# Fitting an antibody to a Spo0E family protein

The target is an aspartyl-phosphate phosphatase of the Spo0E family from Paenibacillus. The site spans two helical stretches and the loop that joins them.

Target sequence: MMGLSEKIRNRVMRMEIQEQICRMKKELLRIAERNRMNLLHPDVIRVSQELDVLIVKSMVRGTKTA

The binder is an antibody Fv with a heavy chain (HC) and a light chain (LC), each numbered sequentially rather than by an antibody convention.

Starting design: VH: QVQLQESGPGLVKPSETLSLTCTVSGGSISGRGQAWGWIRQPPGKGLEWIGSINYHEVAVYNPSLKSRVTISVDTSKNQFSLKMNSMTAADTAVYYCARATGTPSDYGNGRSYGYFDYWGQGTLVTVSS VL: QSALTQPPSVSGAPGQRVAISCTGSSANIGGGYGVHWYQQLPRTAPKLLIYGNSNRPSGVPDRFSGSQSGTSASLVITGLQPEDEADYFCQSFDSSLSSLVFGTGTKVTVL

In silico complex, binder last:
Amino acid sequence: MMGLSEKIRNRVMRMEIQEQICRMKKELLRIAERNRMNLLHPDVIRVSQELDVLIVKSMVRGTKTA
Amino acid sequence: QVQLQESGPGLVKPSETLSLTCTVSGGSISGRGQAWGWIRQPPGKGLEWIGSINYHEVAVYNPSLKSRVTISVDTSKNQFSLKMNSMTAADTAVYYCARATGTPSDYGNGRSYGYFDYWGQGTLVTVSS
Amino acid sequence: QSALTQPPSVSGAPGQRVAISCTGSSANIGGGYGVHWYQQLPRTAPKLLIYGNSNRPSGVPDRFSGSQSGTSASLVITGLQPEDEADYFCQSFDSSLSSLVFGTGTKVTVL
């Protein structure tokens, strides 16, 4: 029972990180569009950094993102 | 030292699709503050920017070419690519891949769209009927 | 109609000074997007020469200098050398075209 409850909790955490990654990818596109697709704009770079952090977190928890 | 190398066919028939790949070595394509561009030069003429892409697959295109151009990136292979549909004789050119970058102070004002600090050697693409 | 216009050619004897203009508009150079310069030796890829109006990358001789004023930019070569014989292109961003733009190019001939 303890093993099953922890297994469910870990799956929920992985889904939360994947949802955050998906949302951040959409935000990156929106920020780029808002800034005339300047890929070097400070806000585009900032959101790219935030997305990188989430991707690394998903790998540490054993969740792989391509 | 970052190096870029274009690869793909040198001859394309009219109305067909050009497909080129740029392989990046000596550095990672997955750098923030960088973009990866395609530029072409018809023989004896000037340079035309086609488009650029970053490592998160956000692409920007020259509006005059956008309807027939697709740029993509494959970070696992350290490569980015160009597809251009509906080729005509007017598209005969040397095609370059290049890295776009800026300085940290350029990042702060949002007006730096970057400059190309590393270029591939170029590949001639001839469109011949 | 090109967004950045350069003279087709300029020439000078070794040791002389040549200047290459890049004439733009308020939509590009006058908008503060920066001007970059590239040297293209015969049958080679362009090479970055000047970035951000006046900055030289490491390895570019100080006889190359750039400046920007209003809607125009200039590249100056002092102490002209035979190896400076090449095509030179300015580059910026144009807000009305929503595109990176290159100048029409200038061939420098060393007499």

Every structure and effect described here comes from computational prediction, and none is measured. Each trial mutates the running best.

## Around the target's loop and helices

Q: Plainly put, does HC Ile53Asn + HC Tyr113Trp help or harm predicted binding?

A: It harms it. In CDR-H3, Tyr113 rests against target Asn38, and the larger tryptophan also reaches Arg36 and Met37. CDR-H2 position 53 only grazes target Leu39 either way. The added contacts do not explain the decline, and the starting design stays.

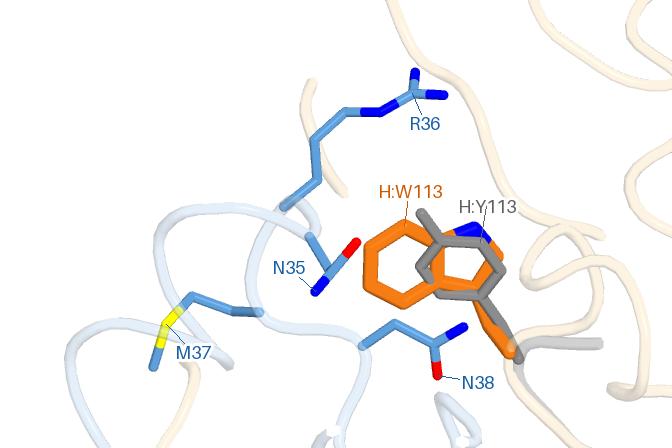
HC Tyr113Trp beside target Arg36, Met37 and Asn38, with the old side chain gray, the new one orange and target residues blue. The close-ups each come from a single predicted structure, whose polar contacts are dashed; some don't hold up in repeat predictions, and the text doesn't count them.

Q: Does HC Arg32His + HC Tyr113Gln reduce the modelled affinity?

A: No, it leaves it about as is, and the pair is not kept. In CDR-H1, histidine retains arginine's contact with target Gln49 and adds a hydrogen bond to Asp52. HC Gln113 still meets target Asn38 and bonds to the Arg36 backbone. These extra polar contacts bring no net benefit.

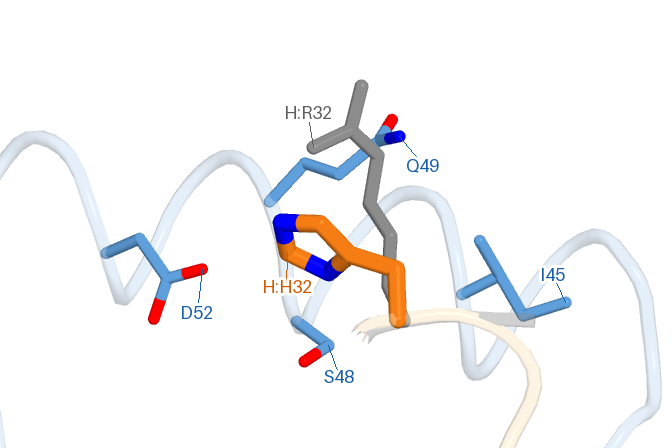
HC Arg32His with target Ile45, Ser48, Gln49 and Asp52.

Q: After HC His56Tyr + HC Val60Met, does predicted binding go down?

A: Yes, sharply, and no reliable pose emerges. Beforehand, CDR-H2 His56 nestles among target Leu28, Ser48 and Leu51 and hydrogen-bonds to Asp52, while HC Val60 covers target Met37 and Leu39. Both replacements are larger, so either may crowd this surface.

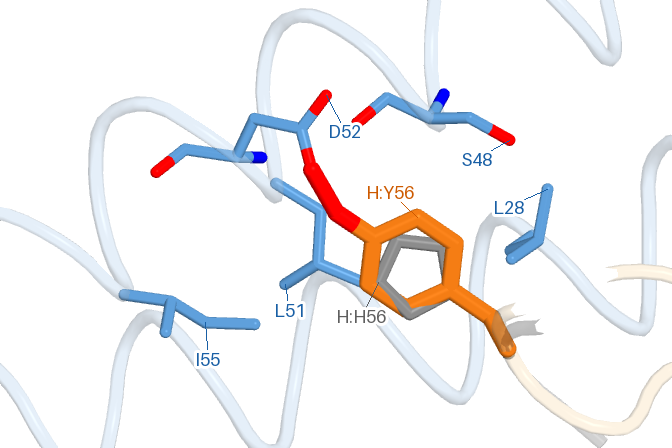
HC His56Tyr among target Leu28, Ser48, Leu51 and Asp52.

Q: What is the computed binding consequence of HC Gly102Ile?

A: Enhanced binding, and this becomes the running best. The CDR-H3 glycine hardly reaches target Leu40, whereas isoleucine packs against it. Covering that nonpolar side chain probably accounts for the gain, which comes despite the loss of HC Gly110's backbone hydrogen bond to target Asn38.

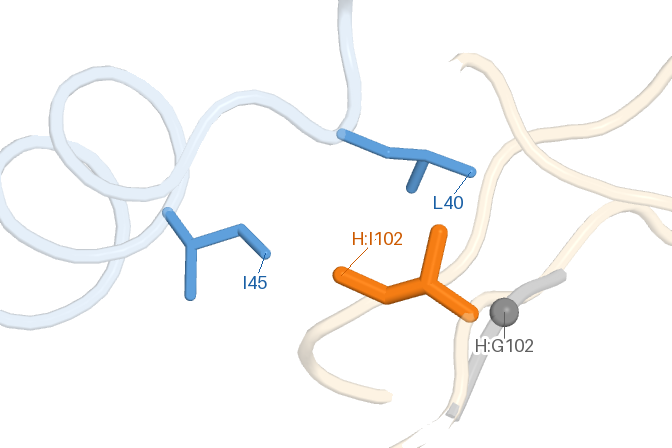
HC Gly102Ile beside target Leu40 and Ile45.

Q: Is HC Ile102Gly + HC Gly108Tyr harmful or helpful to the modelled complex?

A: Very harmful. Returning to glycine gives up the packing against target Leu40. HC Gly108 only brushes target Pro42, and tyrosine there finds no lasting partner. The reversal likely explains part of the drop, but the tyrosine's share is not isolated.

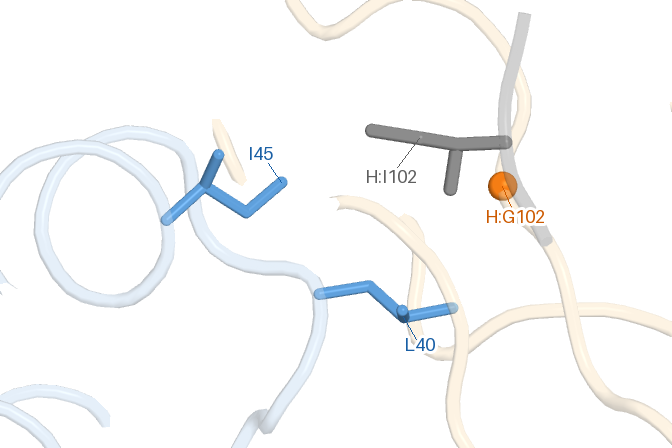
HC Ile102Gly beside target Leu40 and Ile45.

Q: Does HC His56Trp + HC Gly114Met help or harm expected binding?

A: It harms it greatly, leaving the binder's placement uncertain. In the running best, HC His56 hydrogen-bonds to target Asp52 and the Ser48 backbone, and CDR-H3 Gly114 lies at the edge of target Leu40. Added bulk could be the problem at either position.

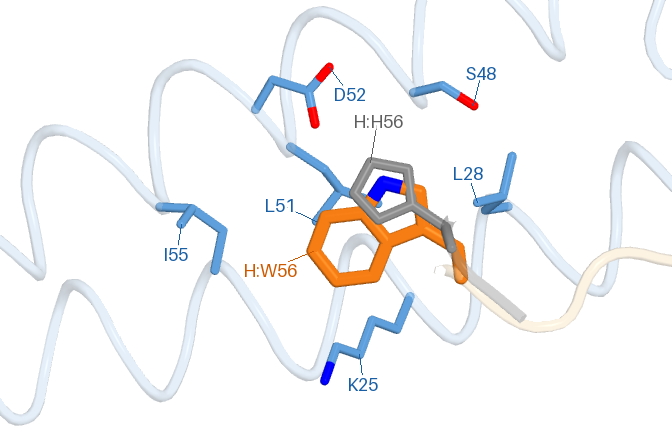
HC His56Trp among target Leu28, Ser48, Leu51 and Asp52.

Q: Does HC Gly114Val + LC Ser95Thr reduce predicted affinity?

A: Yes, by a wide margin, with no dependable pose. CDR-L3 Ser95 bonds to target Arg36 through its backbone, which threonine could in principle also do. Valine puts a branched side chain near target Leu40 where there is none before. That makes it a suspect, though the pair cannot settle the matter.

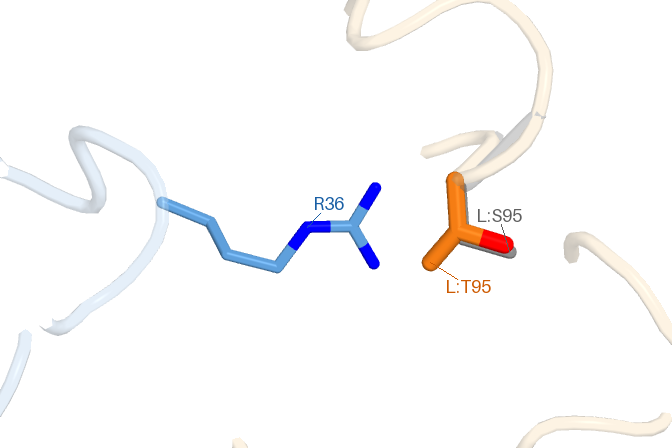
LC Ser95Thr near target Arg36, with the variant laid onto the earlier design's pose.

## Around target Leu28, Leu39 and Leu40

Q: After HC Val58Trp, does modelled binding go down?

A: Yes, steeply. The CDR-H2 valine sits against target Leu28 and Leu39. Tryptophan keeps Leu28 but trades Leu39 for Val44, and HC His56 loses its own contact with target Leu28. The large ring seems to disturb a patch suited to a compact nonpolar side chain.

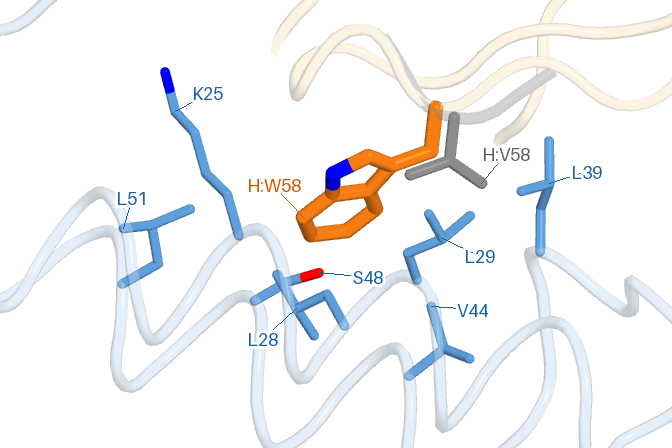
HC Val58Trp with target Leu28, Leu39 and Val44.

Q: What does HC Ala35Val mean for predicted binding?

A: Essentially unaltered binding, so alanine stays. Both residues at this CDR-H1 position touch target Leu39 and Leu40. There appears to be room for valine's two extra carbons, but they reach no new partner.

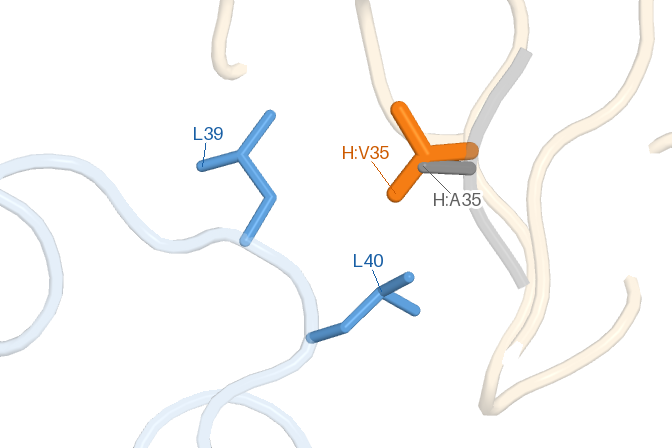
HC Ala35Val beside target Leu39 and Leu40.

Q: Is HC Ser112Val + HC Gly114Val harmful or helpful to the predicted complex?

A: Severely harmful, and the complex cannot be modelled with confidence. Before the change, HC Ser112 makes a backbone hydrogen bond to target Asn38, and HC Gly114 skims target Leu40. Two branched residues might distort this stretch of CDR-H3, though their effects are not separated.

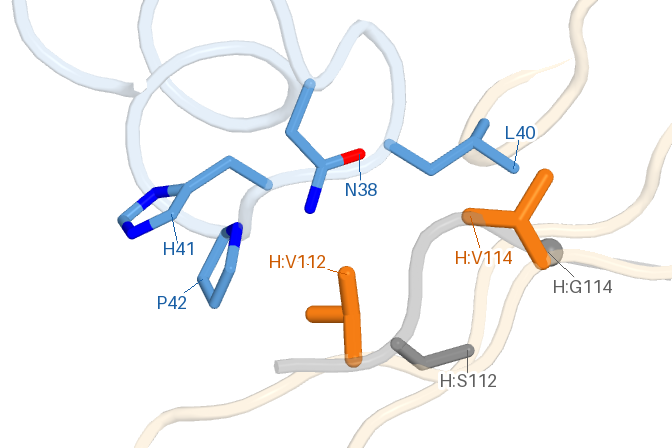
HC Ser112Val + HC Gly114Val laid onto the earlier design's pose, near target Asn38, Leu40, His41 and Pro42.

Q: Does HC Val58Asp + HC Gly108Glu help or harm computed binding?

A: It harms it badly, and no trustworthy pose results. Aspartate would place a charge where valine meets target Leu28 and Leu39, which is usually costly on a nonpolar surface. The glutamate, replacing a glycine near target Pro42, may also contribute.

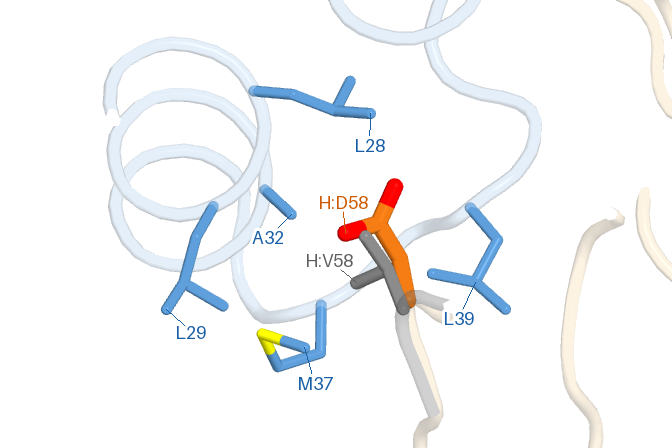
HC Val58Asp laid onto the earlier design's pose, near target Leu28, Leu29, Met37 and Leu39.

Q: Does HC Gly110Gln reduce the expected affinity?

A: Yes, it reduces it. The CDR-H3 glycine lightly touches target Asn38, His41 and Pro42. Glutamine packs against the latter two and makes a backbone hydrogen bond to Asn38. These fuller contacts do not explain the loss, and perhaps the loop benefits from glycine's flexibility.

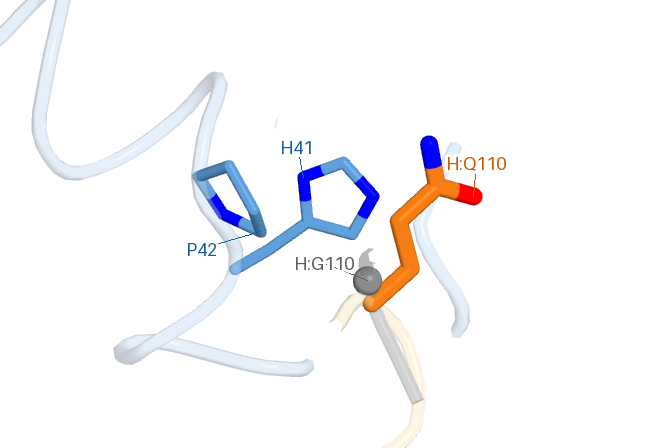
HC Gly110Gln beside target His41 and Pro42.

Q: After HC Ile102Asp, does predicted binding go down?

A: Yes, it goes down. Aspartate scarcely meets target Leu40, and a new salt bridge from HC Arg32 to target Asp52 does not make up the difference. Since glycine also trails isoleucine here, nonpolar coverage of that leucine seems to be what matters.

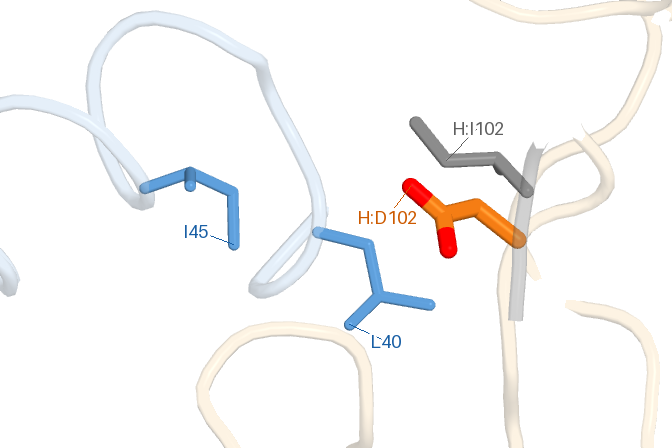
HC Ile102Asp beside target Leu40 and Ile45.

Q: What is the modelled binding consequence of HC Gly114Glu?

A: Greatly reduced binding, with no convincing pose. This mutation stands alone, so the position matters despite glycine's faint contact with target Leu40. The methionine and valine variants fare similarly, suggesting either no room for these side chains or a backbone shape that needs glycine.

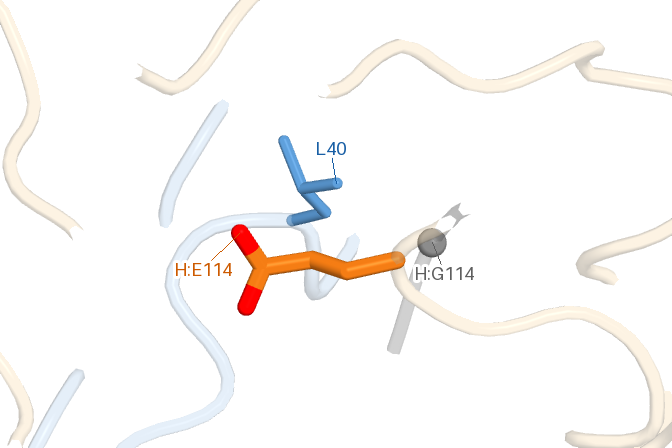
HC Gly114Glu laid onto the earlier design's pose, near target Leu40.

Q: Is HC Ala35Leu + HC Ala100Ser harmful or helpful to the computed complex?

A: Strongly harmful. Leucine keeps alanine's partners, target Leu39 and Leu40, and CDR-H3 position 100 remains at the fringe of target Leu40. The contacts offer no clear cause. Leucine may overfill a space that accepts valine, or serine's hydroxyl may suit its surroundings poorly.

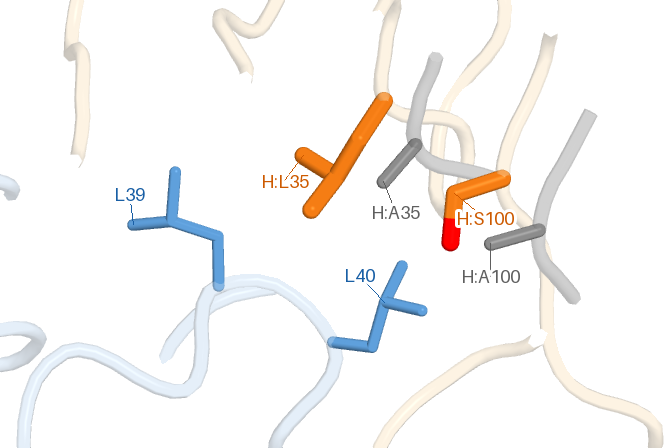
HC Ala35Leu + HC Ala100Ser beside target Leu39 and Leu40.

## Along the target helix from Ile45 to Asp52

Q: Does HC Arg32Phe + HC Gly108Phe help or harm predicted binding?

A: It harms it. HC Phe32 keeps target Gln49 and adds Ile45, while HC Phe108 loses glycine's light touch on target Pro42 and gains no stable contact. Neighbouring HC Tyr107 settles against target Pro42 and Ile45. The added packing leaves the decline unexplained.

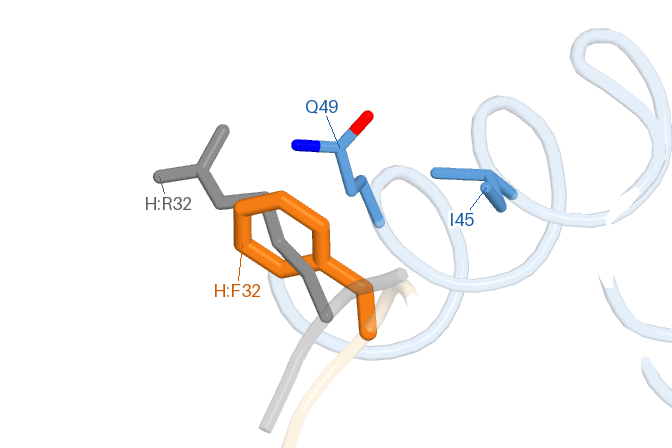
HC Arg32Phe with target Ile45 and Gln49.

Q: Does HC Gly33Arg + LC Phe93Tyr reduce the modelled affinity?

A: No, it raises it, and both mutations join the running best. CDR-H1 Gly33 only grazes target Leu40 and Ile45, whereas arginine lies against Ile45, plausibly using its nonpolar stem. In CDR-L3, phenylalanine has no consistent target contact, and tyrosine just reaches target Arg36. HC Arg32 also gains target Ile45, LC Tyr33 hydrogen-bonds to target Arg36, and HC Gly110 regains its bond to target Asn38. Either mutation, or both, could be responsible.

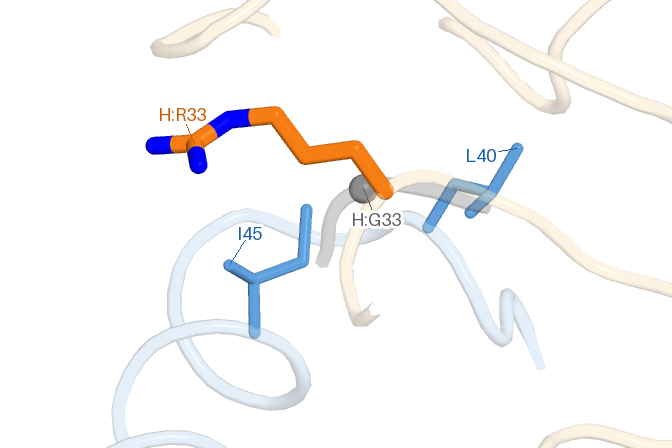
HC Gly33Arg beside target Leu40 and Ile45.

Q: After HC His56Asn, does predicted binding go down?

A: Yes, a long way. Asparagine still meets target Leu28 and Leu51 and hydrogen-bonds to Ser48, but histidine's bond to Asp52 disappears. Together with the tyrosine and tryptophan variants, this suggests that histidine offers both a fitting size and a well-placed hydrogen-bond donor.

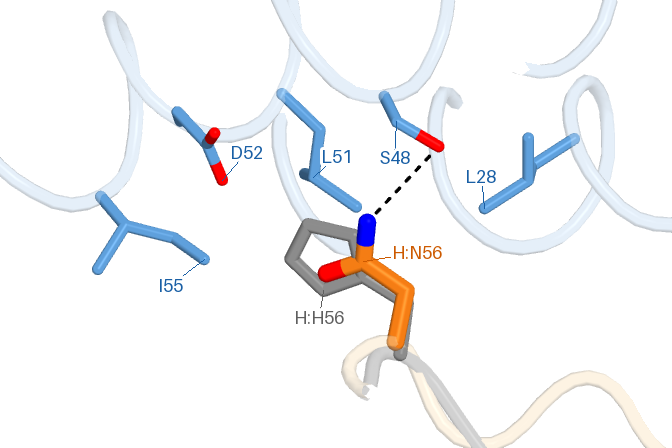
HC His56Asn among target Leu28, Ser48, Leu51 and Asp52.

## The whole interface

The overall best design carries HC Gly33Arg + HC Gly102Ile + LC Phe93Tyr. Its predicted binding is far better than the starting design's, and its interface is modelled with confidence.

Final design: VH: QVQLQESGPGLVKPSETLSLTCTVSGGSISGRRQAWGWIRQPPGKGLEWIGSINYHEVAVYNPSLKSRVTISVDTSKNQFSLKMNSMTAADTAVYYCARATITPSDYGNGRSYGYFDYWGQGTLVTVSS VL: QSALTQPPSVSGAPGQRVAISCTGSSANIGGGYGVHWYQQLPRTAPKLLIYGNSNRPSGVPDRFSGSQSGTSASLVITGLQPEDEADYFCQSYDSSLSSLVFGTGTKVTVL

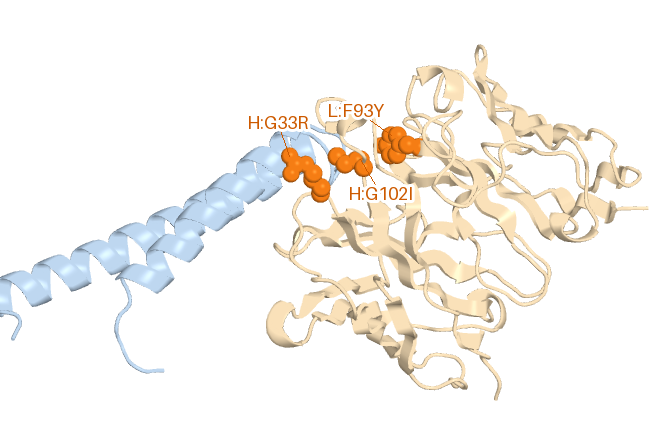
The whole final complex, with the target pale blue, the binder pale orange and side chains that differ from the start as orange spheres.

The predictions favor nonpolar side chains sized to the target's leucines: HC Ile102 on Leu40, HC Val58 on Leu28 and Leu39, and alanine or valine at HC position 35. HC Val60 also covers target Met37 and Leu39, though it is never mutated alone. On the helical face they favor HC His56, which joins HC Tyr55 in hydrogen-bonding to target Asp52.

At the target's loop, the preferred model holds Asn38 through the backbones of HC Gly110 and Ser112, and Arg36 through HC Tyr113 and LC Tyr33. HC Arg33, against target Ile45, and LC Tyr93 are favored as a pair.

The predictions argue against replacing HC His56, Gly110 or Gly114, against a large ring at HC position 58, and against an acidic residue at HC position 102 or, less certainly, 58. Large residues at HC position 108 appear only in poorer double mutants. Several variants add contacts and still lose predicted affinity, so a side chain's fit seems to matter more than how much it touches.